The target, the N-terminal domain-containing protein of the type I restriction enzyme R protein family from Bacteroidota: MNIQFPKYEPQLKTVDQKPQIRCLVRKKWVAFTKEEWVRQNWLHYLIEVMKYPASLIAVEKEIHLGELKKRVDILVYKNSAPWILIECKEQDIALSVQTIQQILTYQTVLQSGILIVSNGNDTKAFQIIGTQIQQITQLPKY

The starting design, a 64-residue minibinder: TKFQRYAKELEDAIARNETYYQIGSYLYDVYKGYDDLKRAGKATPEDERRFEDVIRRALAFLAQ

In silico complex, binder last:
């Protein structure tokens, strides 16, 4: 699927020659990287276009895969449970089978109904129904 | 240098009125390219002026 990110006014600053961007959800300054740019545009899209409640969006949430600690990029909750998981990659990284395998690993813990991988130019989204995985071309309404 | 190439790409993208999303990606490359140049001790005063100018122009573009 091809997401068109609408224009928004990012808050950017430079500290010791390192750029920072204000996170729309975490309400703090974080390192401005290509991946963070993709993540912030996704957050803006979810909140302003899809009208998902910002209070139900978590960013870089820590999860445990056994003894391993991992951070997922974006997790949207609905009905007090994980609903949509989004993994962001920087624009120059092609989405691969390994990217999809990684997000499926997170699914073993989170059990979200929808999985999304995106580098901002290319987006692949999957709905999980029982044991079946179906590619979808449209994000659900909240 | 990589910085000079990135700075030109961002300048050209602004001039072509490229998408807001793409300008943000070019902006990062310029920051990274200049940081690398400065850490190598190879940044000239002209490089610094170009960096400051293109960053100012890109931020103005994004703020519209």

The site on the target includes the helical residues Lys34, Trp37, Val38 and Asn41 and the strand residues Leu12, Thr14, Lys18 and Pro19. Loops supply Phe5, Lys7, Tyr8, Glu9, Pro10, Gln17, Phe32, Thr33, Gln91, Gly120 and Asn121. All structures here are computed, and every binding outcome is estimated from their interfaces rather than measured. Each step makes a replacement in the binder and is compared with the running best, initially the starting design.

Is predicted binding preserved, improved or reduced following p.Gly24Lys? Reduced. A long, charged side chain appears in the binder's second helix where there was none. Neither version can be placed reliably on the target, so contacts cannot explain the drop. Gly24 stays.

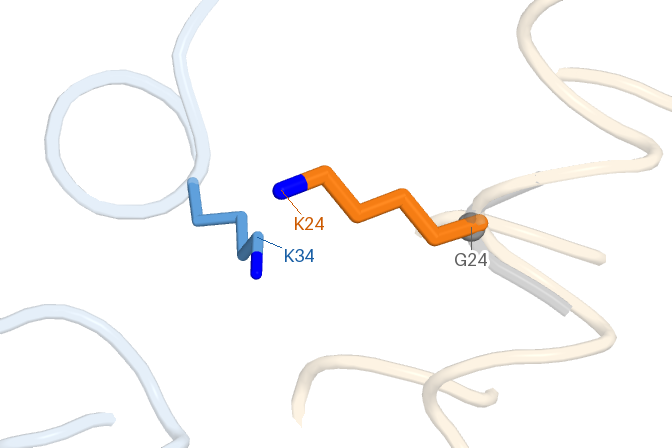
Replacement p.Gly24Lys near target Lys34, with the old binder laid onto the new pose, the old side chain gray, the new one orange and target residues blue. In every panel, a dashed line is a polar contact in that particular model; the text counts only contacts that most of the models share.

The budget covers only variants predicted to bind better. Does p.Gln64Arg qualify? It doesn't; modelled binding is flat. The binder's last residue gains a positive charge, but the pose remains uncertain, and the replacement is dropped.

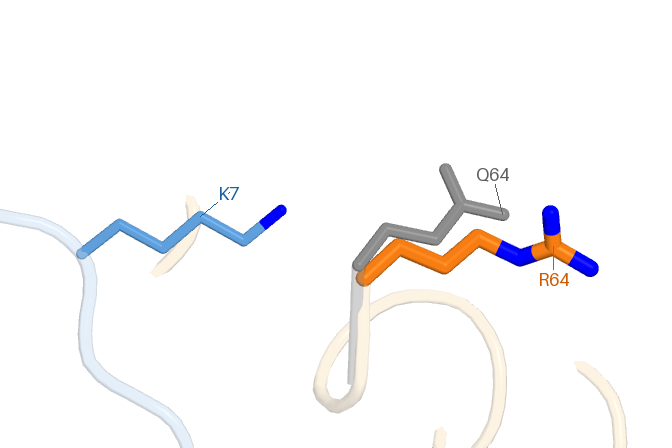
Replacement p.Gln64Arg, shown with target Lys7.

Does p.Tyr31Lys rate as positive, negative or null for predicted affinity? Negative, most likely. The second helix trades an aromatic ring for a flexible, charged chain. Losing that broad surface may matter, though neither model offers dependable contacts. Tyr31 is retained.

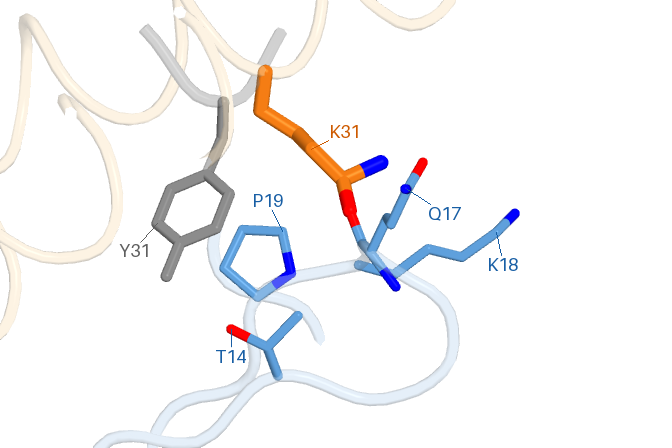
Replacement p.Tyr31Lys, shown with target Thr14, Gln17, Lys18 and Pro19.

What is the verdict on p.Tyr20Lys: a help, a hindrance or neither for predicted binding? Neither, really. The same chemical swap earlier in the second helix leaves the docking unresolved, and the running best is unchanged.

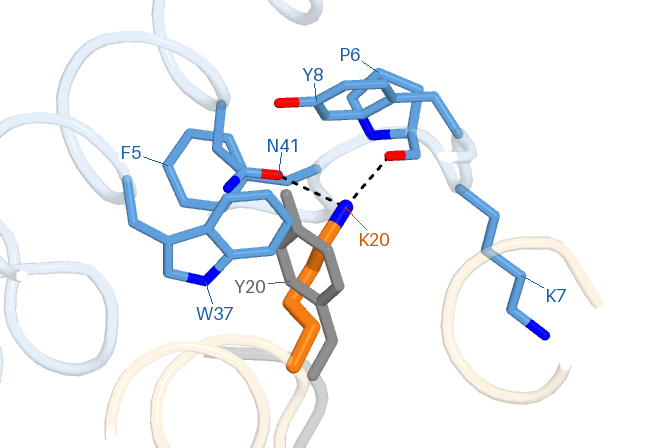
Replacement p.Tyr20Lys, with the old binder laid onto the new pose beside target Pro6, Lys7, Tyr8 and Trp37.

Is the p.Phe61Trp variant expected to hold the target more tightly? Seemingly not; its grip stays similar. A larger ring in the third helix does not settle where the binder sits, and Phe61 remains.

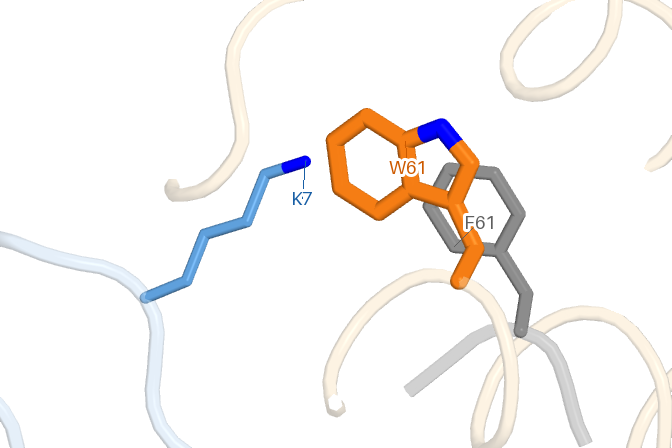
Replacement p.Phe61Trp, shown with target Lys7.

What is the computed consequence of p.Tyr28Gln? Reduced binding. A polar amide offers less nonpolar surface than the tyrosine it displaces in the second helix. That is a possible cause, but both poses are too uncertain to confirm it. Tyr28 stays.

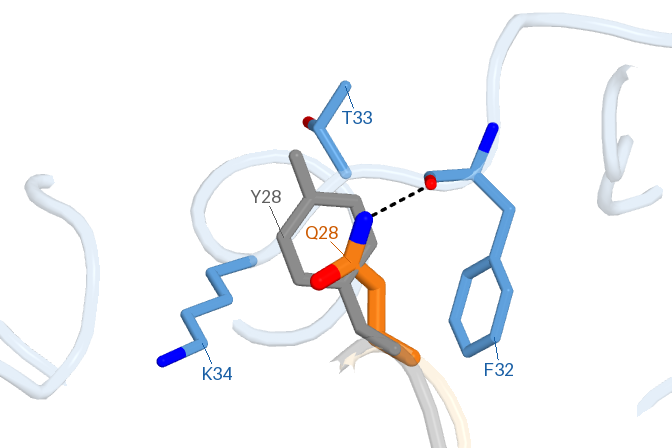
Replacement p.Tyr28Gln, shown with target Phe32, Thr33 and Lys34.

Does p.Leu27Ala preserve, improve or reduce modelled binding? It reduces it. Trimming this second-helix side chain to a methyl group could cost packing against the target or within the binder. With no trustworthy pose the two cannot be told apart, and leucine is kept.

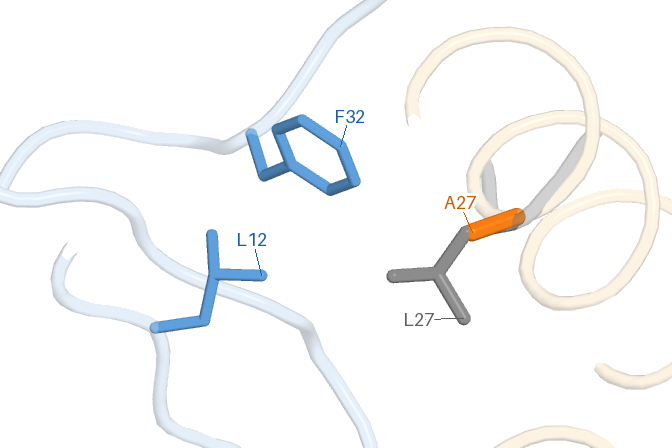
Replacement p.Leu27Ala, shown with target Leu12 and Phe32.

If only predicted gains are worth paying for, does p.Asp35Ser qualify? It doesn't; computed binding is level. The second helix loses a negative charge, the binder's position stays unclear, and the replacement is set aside.

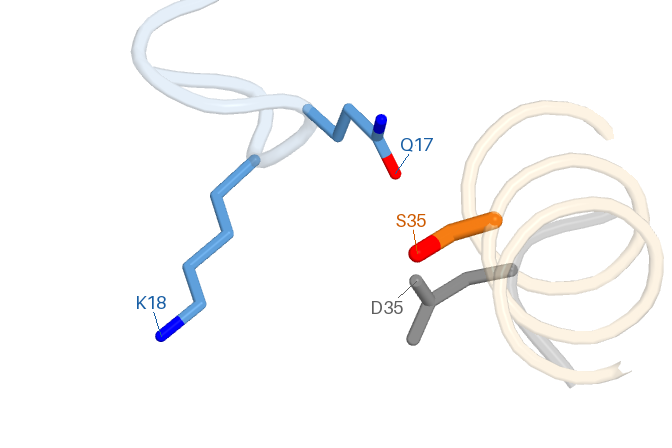
Replacement p.Asp35Ser, shown with target Gln17 and Lys18.

Is p.Gln64Asn positive, negative or null for expected affinity? Null, most likely. Shortening the terminal side chain by one carbon does as little as arginine did, and again no contacts can be assigned. Gln64 remains.

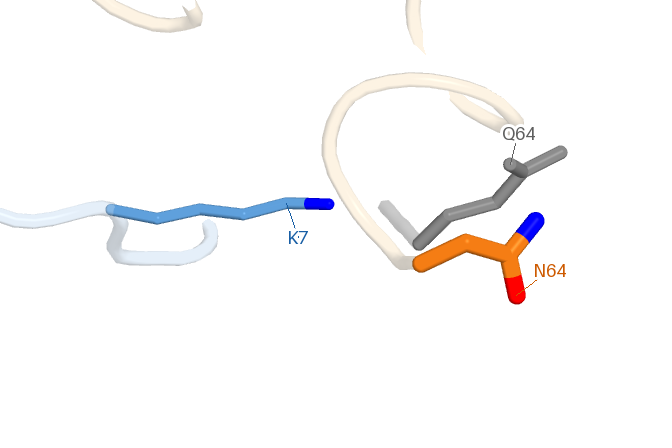
Replacement p.Gln64Asn, shown with target Lys7.

Would the models call p.Tyr20Leu a help, a hindrance or neither? A hindrance. Lysine was tolerated here, so loss of the ring alone is an unlikely cause. Leucine's branched, wholly nonpolar side chain may suit the position less, but the unsettled poses leave this open. It is not adopted.

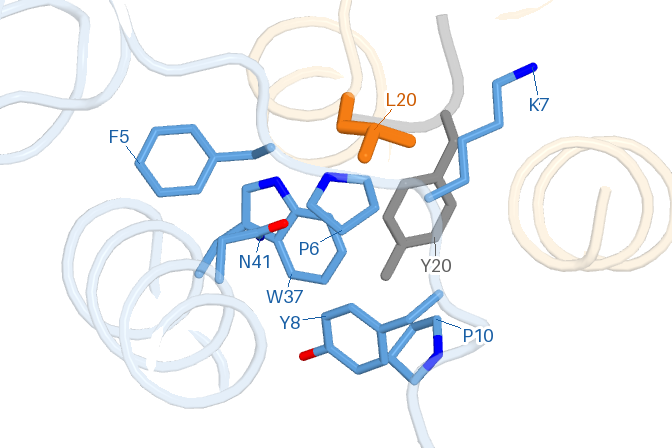
Replacement p.Tyr20Leu, shown with target Phe5, Pro6, Lys7, Tyr8 and Trp37.

Does the p.Ser25Phe variant hold the target more tightly in the prediction? Seemingly yes, and by a large margin. With serine the binder had no dependable placement. Now it docks, with Phe25 in the second helix resting against target Lys34, Trp37, Val38 and Gln91. Tryptophan, valine and the carbon chain of lysine offer a nonpolar surface that serine is too small and polar to cover, so the ring plausibly acts as an anchor. This variant becomes the running best.

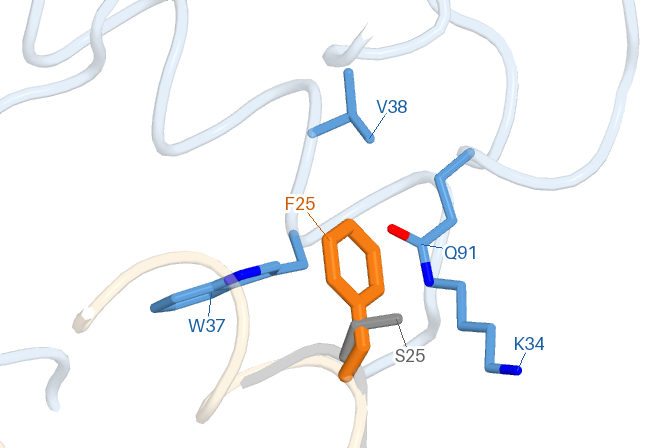
Replacement p.Ser25Phe, shown with target Lys34, Trp37, Val38 and Gln91.

How can the predicted effect of p.Tyr21His be summarised? Reduced binding. Binder Tyr21, one helical turn from Phe25, lies against target Phe5, Trp37, Asn41 and Gly120 and has a backbone hydrogen bond with Trp37. With histidine the whole pose becomes uncertain again. A smaller, more polar ring probably fills this partly aromatic patch poorly, and the running best stands.

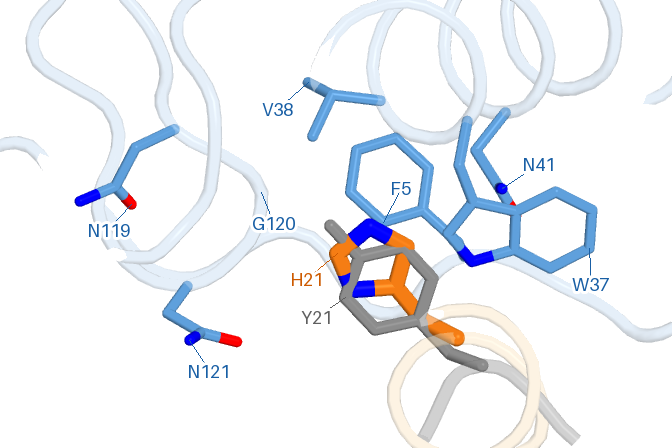
Replacement p.Tyr21His, shown with target Phe5, Trp37, Asn41 and Gly120.

Is computed binding preserved, improved or reduced following p.Tyr21Phe? Improved. Phe21 keeps tyrosine's contacts, including the backbone hydrogen bond, and also reaches target Val38. Next door, binder Gln22 gains a hydrogen bond to target Asn121. Taken with the histidine result, this suggests that the patch prefers a nonpolar six-membered ring, which may seat better without a hydroxyl. Phe21 joins Phe25 in the running best.

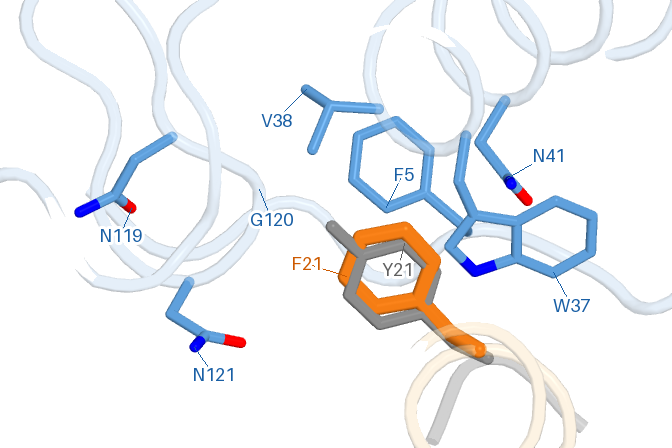
Replacement p.Tyr21Phe, shown with target Phe5, Trp37, Val38, Asn41, Gly120 and Asn121.

On a budget reserved for predicted improvements, does p.Tyr20His qualify? It qualifies; modelled binding goes up sharply. Binder Tyr20 touches target Pro6, Lys7, Tyr8 and Trp37 and forms a hydrogen bond to the Pro6 backbone. His20 keeps only the contact with Lys7, and binder Gln64 also loses its backbone hydrogen bond with that lysine.

These losses do not explain the gain. A compact, polar ring may let the neighbouring phenylalanines settle more comfortably. Size alone seems insufficient, since leucine fared worse and lysine made no difference, although both were tried before the binder had a stable pose. His20 is carried forward.

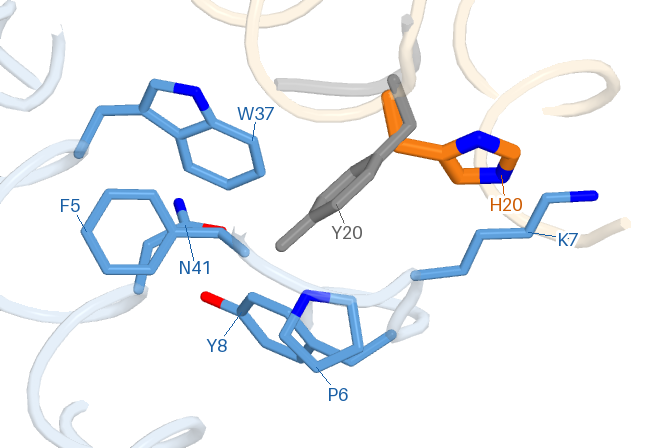
Replacement p.Tyr20His, shown with target Pro6, Lys7, Tyr8 and Trp37.

Should p.Lys38Arg be rated positive, negative or null for modelled affinity? Null, most likely. Late in the binder's second helix, either side chain leans on target Gln17. Both are long and positively charged, and arginine finds no additional partner, which probably accounts for the tie. Lys38 stays.

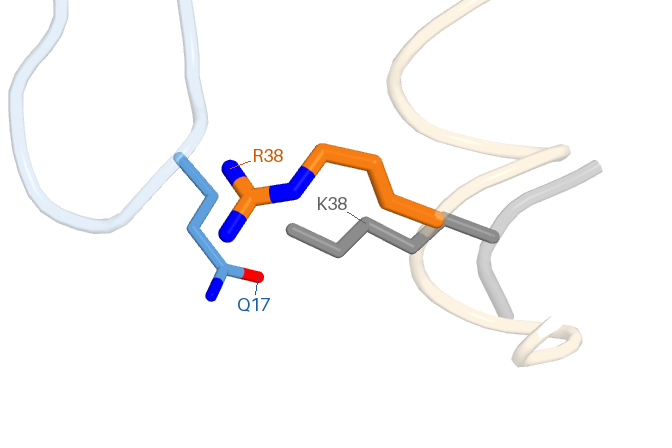
Replacement p.Lys38Arg, shown with target Gln17.

Is p.Phe25Leu a help, a hindrance or neither for expected binding? Neither, really. Leu25 still meets target Lys34, Trp37 and Gln91, though it no longer reaches Val38, and the hydrogen bond from binder Gln22 to target Asn121 disappears. Set against the original serine, this suggests that the position needs hydrophobic bulk more than an aromatic ring as such. The running best keeps Phe25.

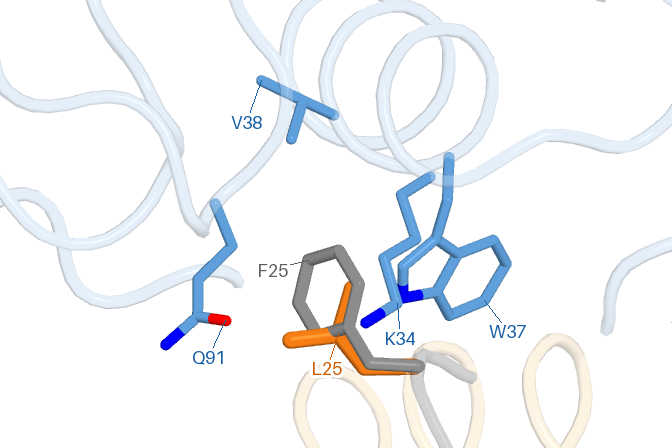
Replacement p.Phe25Leu, shown with target Lys34, Trp37, Val38 and Gln91.

Is the p.Tyr31Trp variant predicted to grip the target more tightly? Seemingly not; its hold stays similar. Either ring sits against target Pro19 and Phe32, and the larger one picks up no new partner. Proline and phenylalanine both pair well with flat aromatic faces, which could explain why tryptophan is tolerated while lysine fared worse earlier. Tyr31 remains.

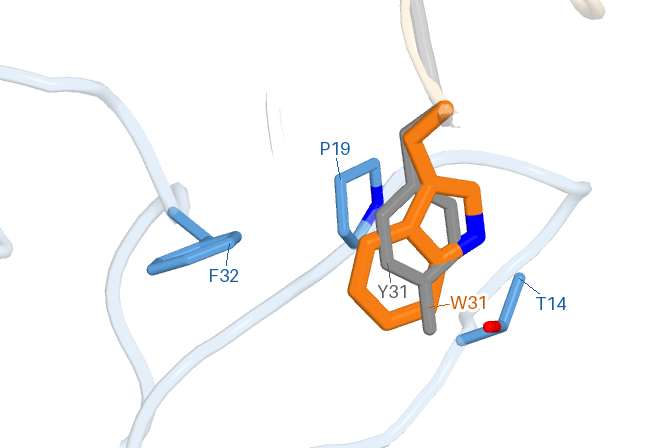
Replacement p.Tyr31Trp, shown with target Thr14, Pro19 and Phe32.

What does p.Asp29Ala mean for computed binding? Reduced binding. Asp29, in the binder's second helix, forms a salt bridge with target Lys34, whereas alanine makes no lasting contact with the target. The lost charge pair is the likely cause, especially as it involves the same lysine that Phe25 rests against. Asp29 is retained.

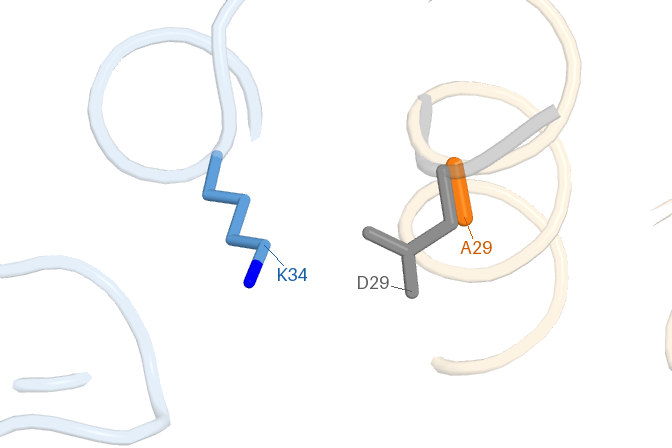
Replacement p.Asp29Ala, shown with target Lys34.

The best design overall is p.Tyr20His/p.Tyr21Phe/p.Ser25Phe, which has a confidently modelled interface and is predicted to bind far better than the start.

Its sequence: TKFQRYAKELEDAIARNETHFQIGFYLYDVYKGYDDLKRAGKATPEDERRFEDVIRRALAFLAQ

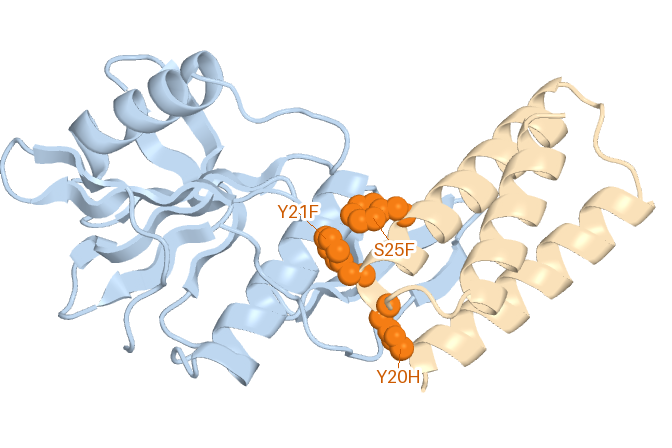
The final complex, with the target pale blue, the binder pale orange and the side chains that differ from the start as orange spheres.

For this target, the predictions favor a binder helix that lays hydrophobic side chains over target Trp37 and Val38. Binder position 21 does best with phenylalanine, and position 25 takes phenylalanine or leucine. Beside them, the models favor histidine at 20, for reasons the contacts leave unclear, and an acid at 29 to pair with target Lys34.

Further along, binder Leu27, Tyr28 and Tyr31 gather around target Phe32, which fits the predicted cost of making them smaller or more polar. Position 31 accepts tyrosine or tryptophan. Binder Asp35 pairs with target Lys18, though its value was not tested in the settled pose, and binder Arg39 puts a like charge near that same lysine. In the third helix, Leu59, Leu62 and Ala63 meet target Leu12, Pro10 and Glu9 respectively, also untested.

The predictions argue against serine at binder position 25, histidine at 21 and alanine at 29. With less certainty, because the pose was then unresolved, they also disfavor leucine at 20, lysine at 24 or 31, alanine at 27 and glutamine at 28.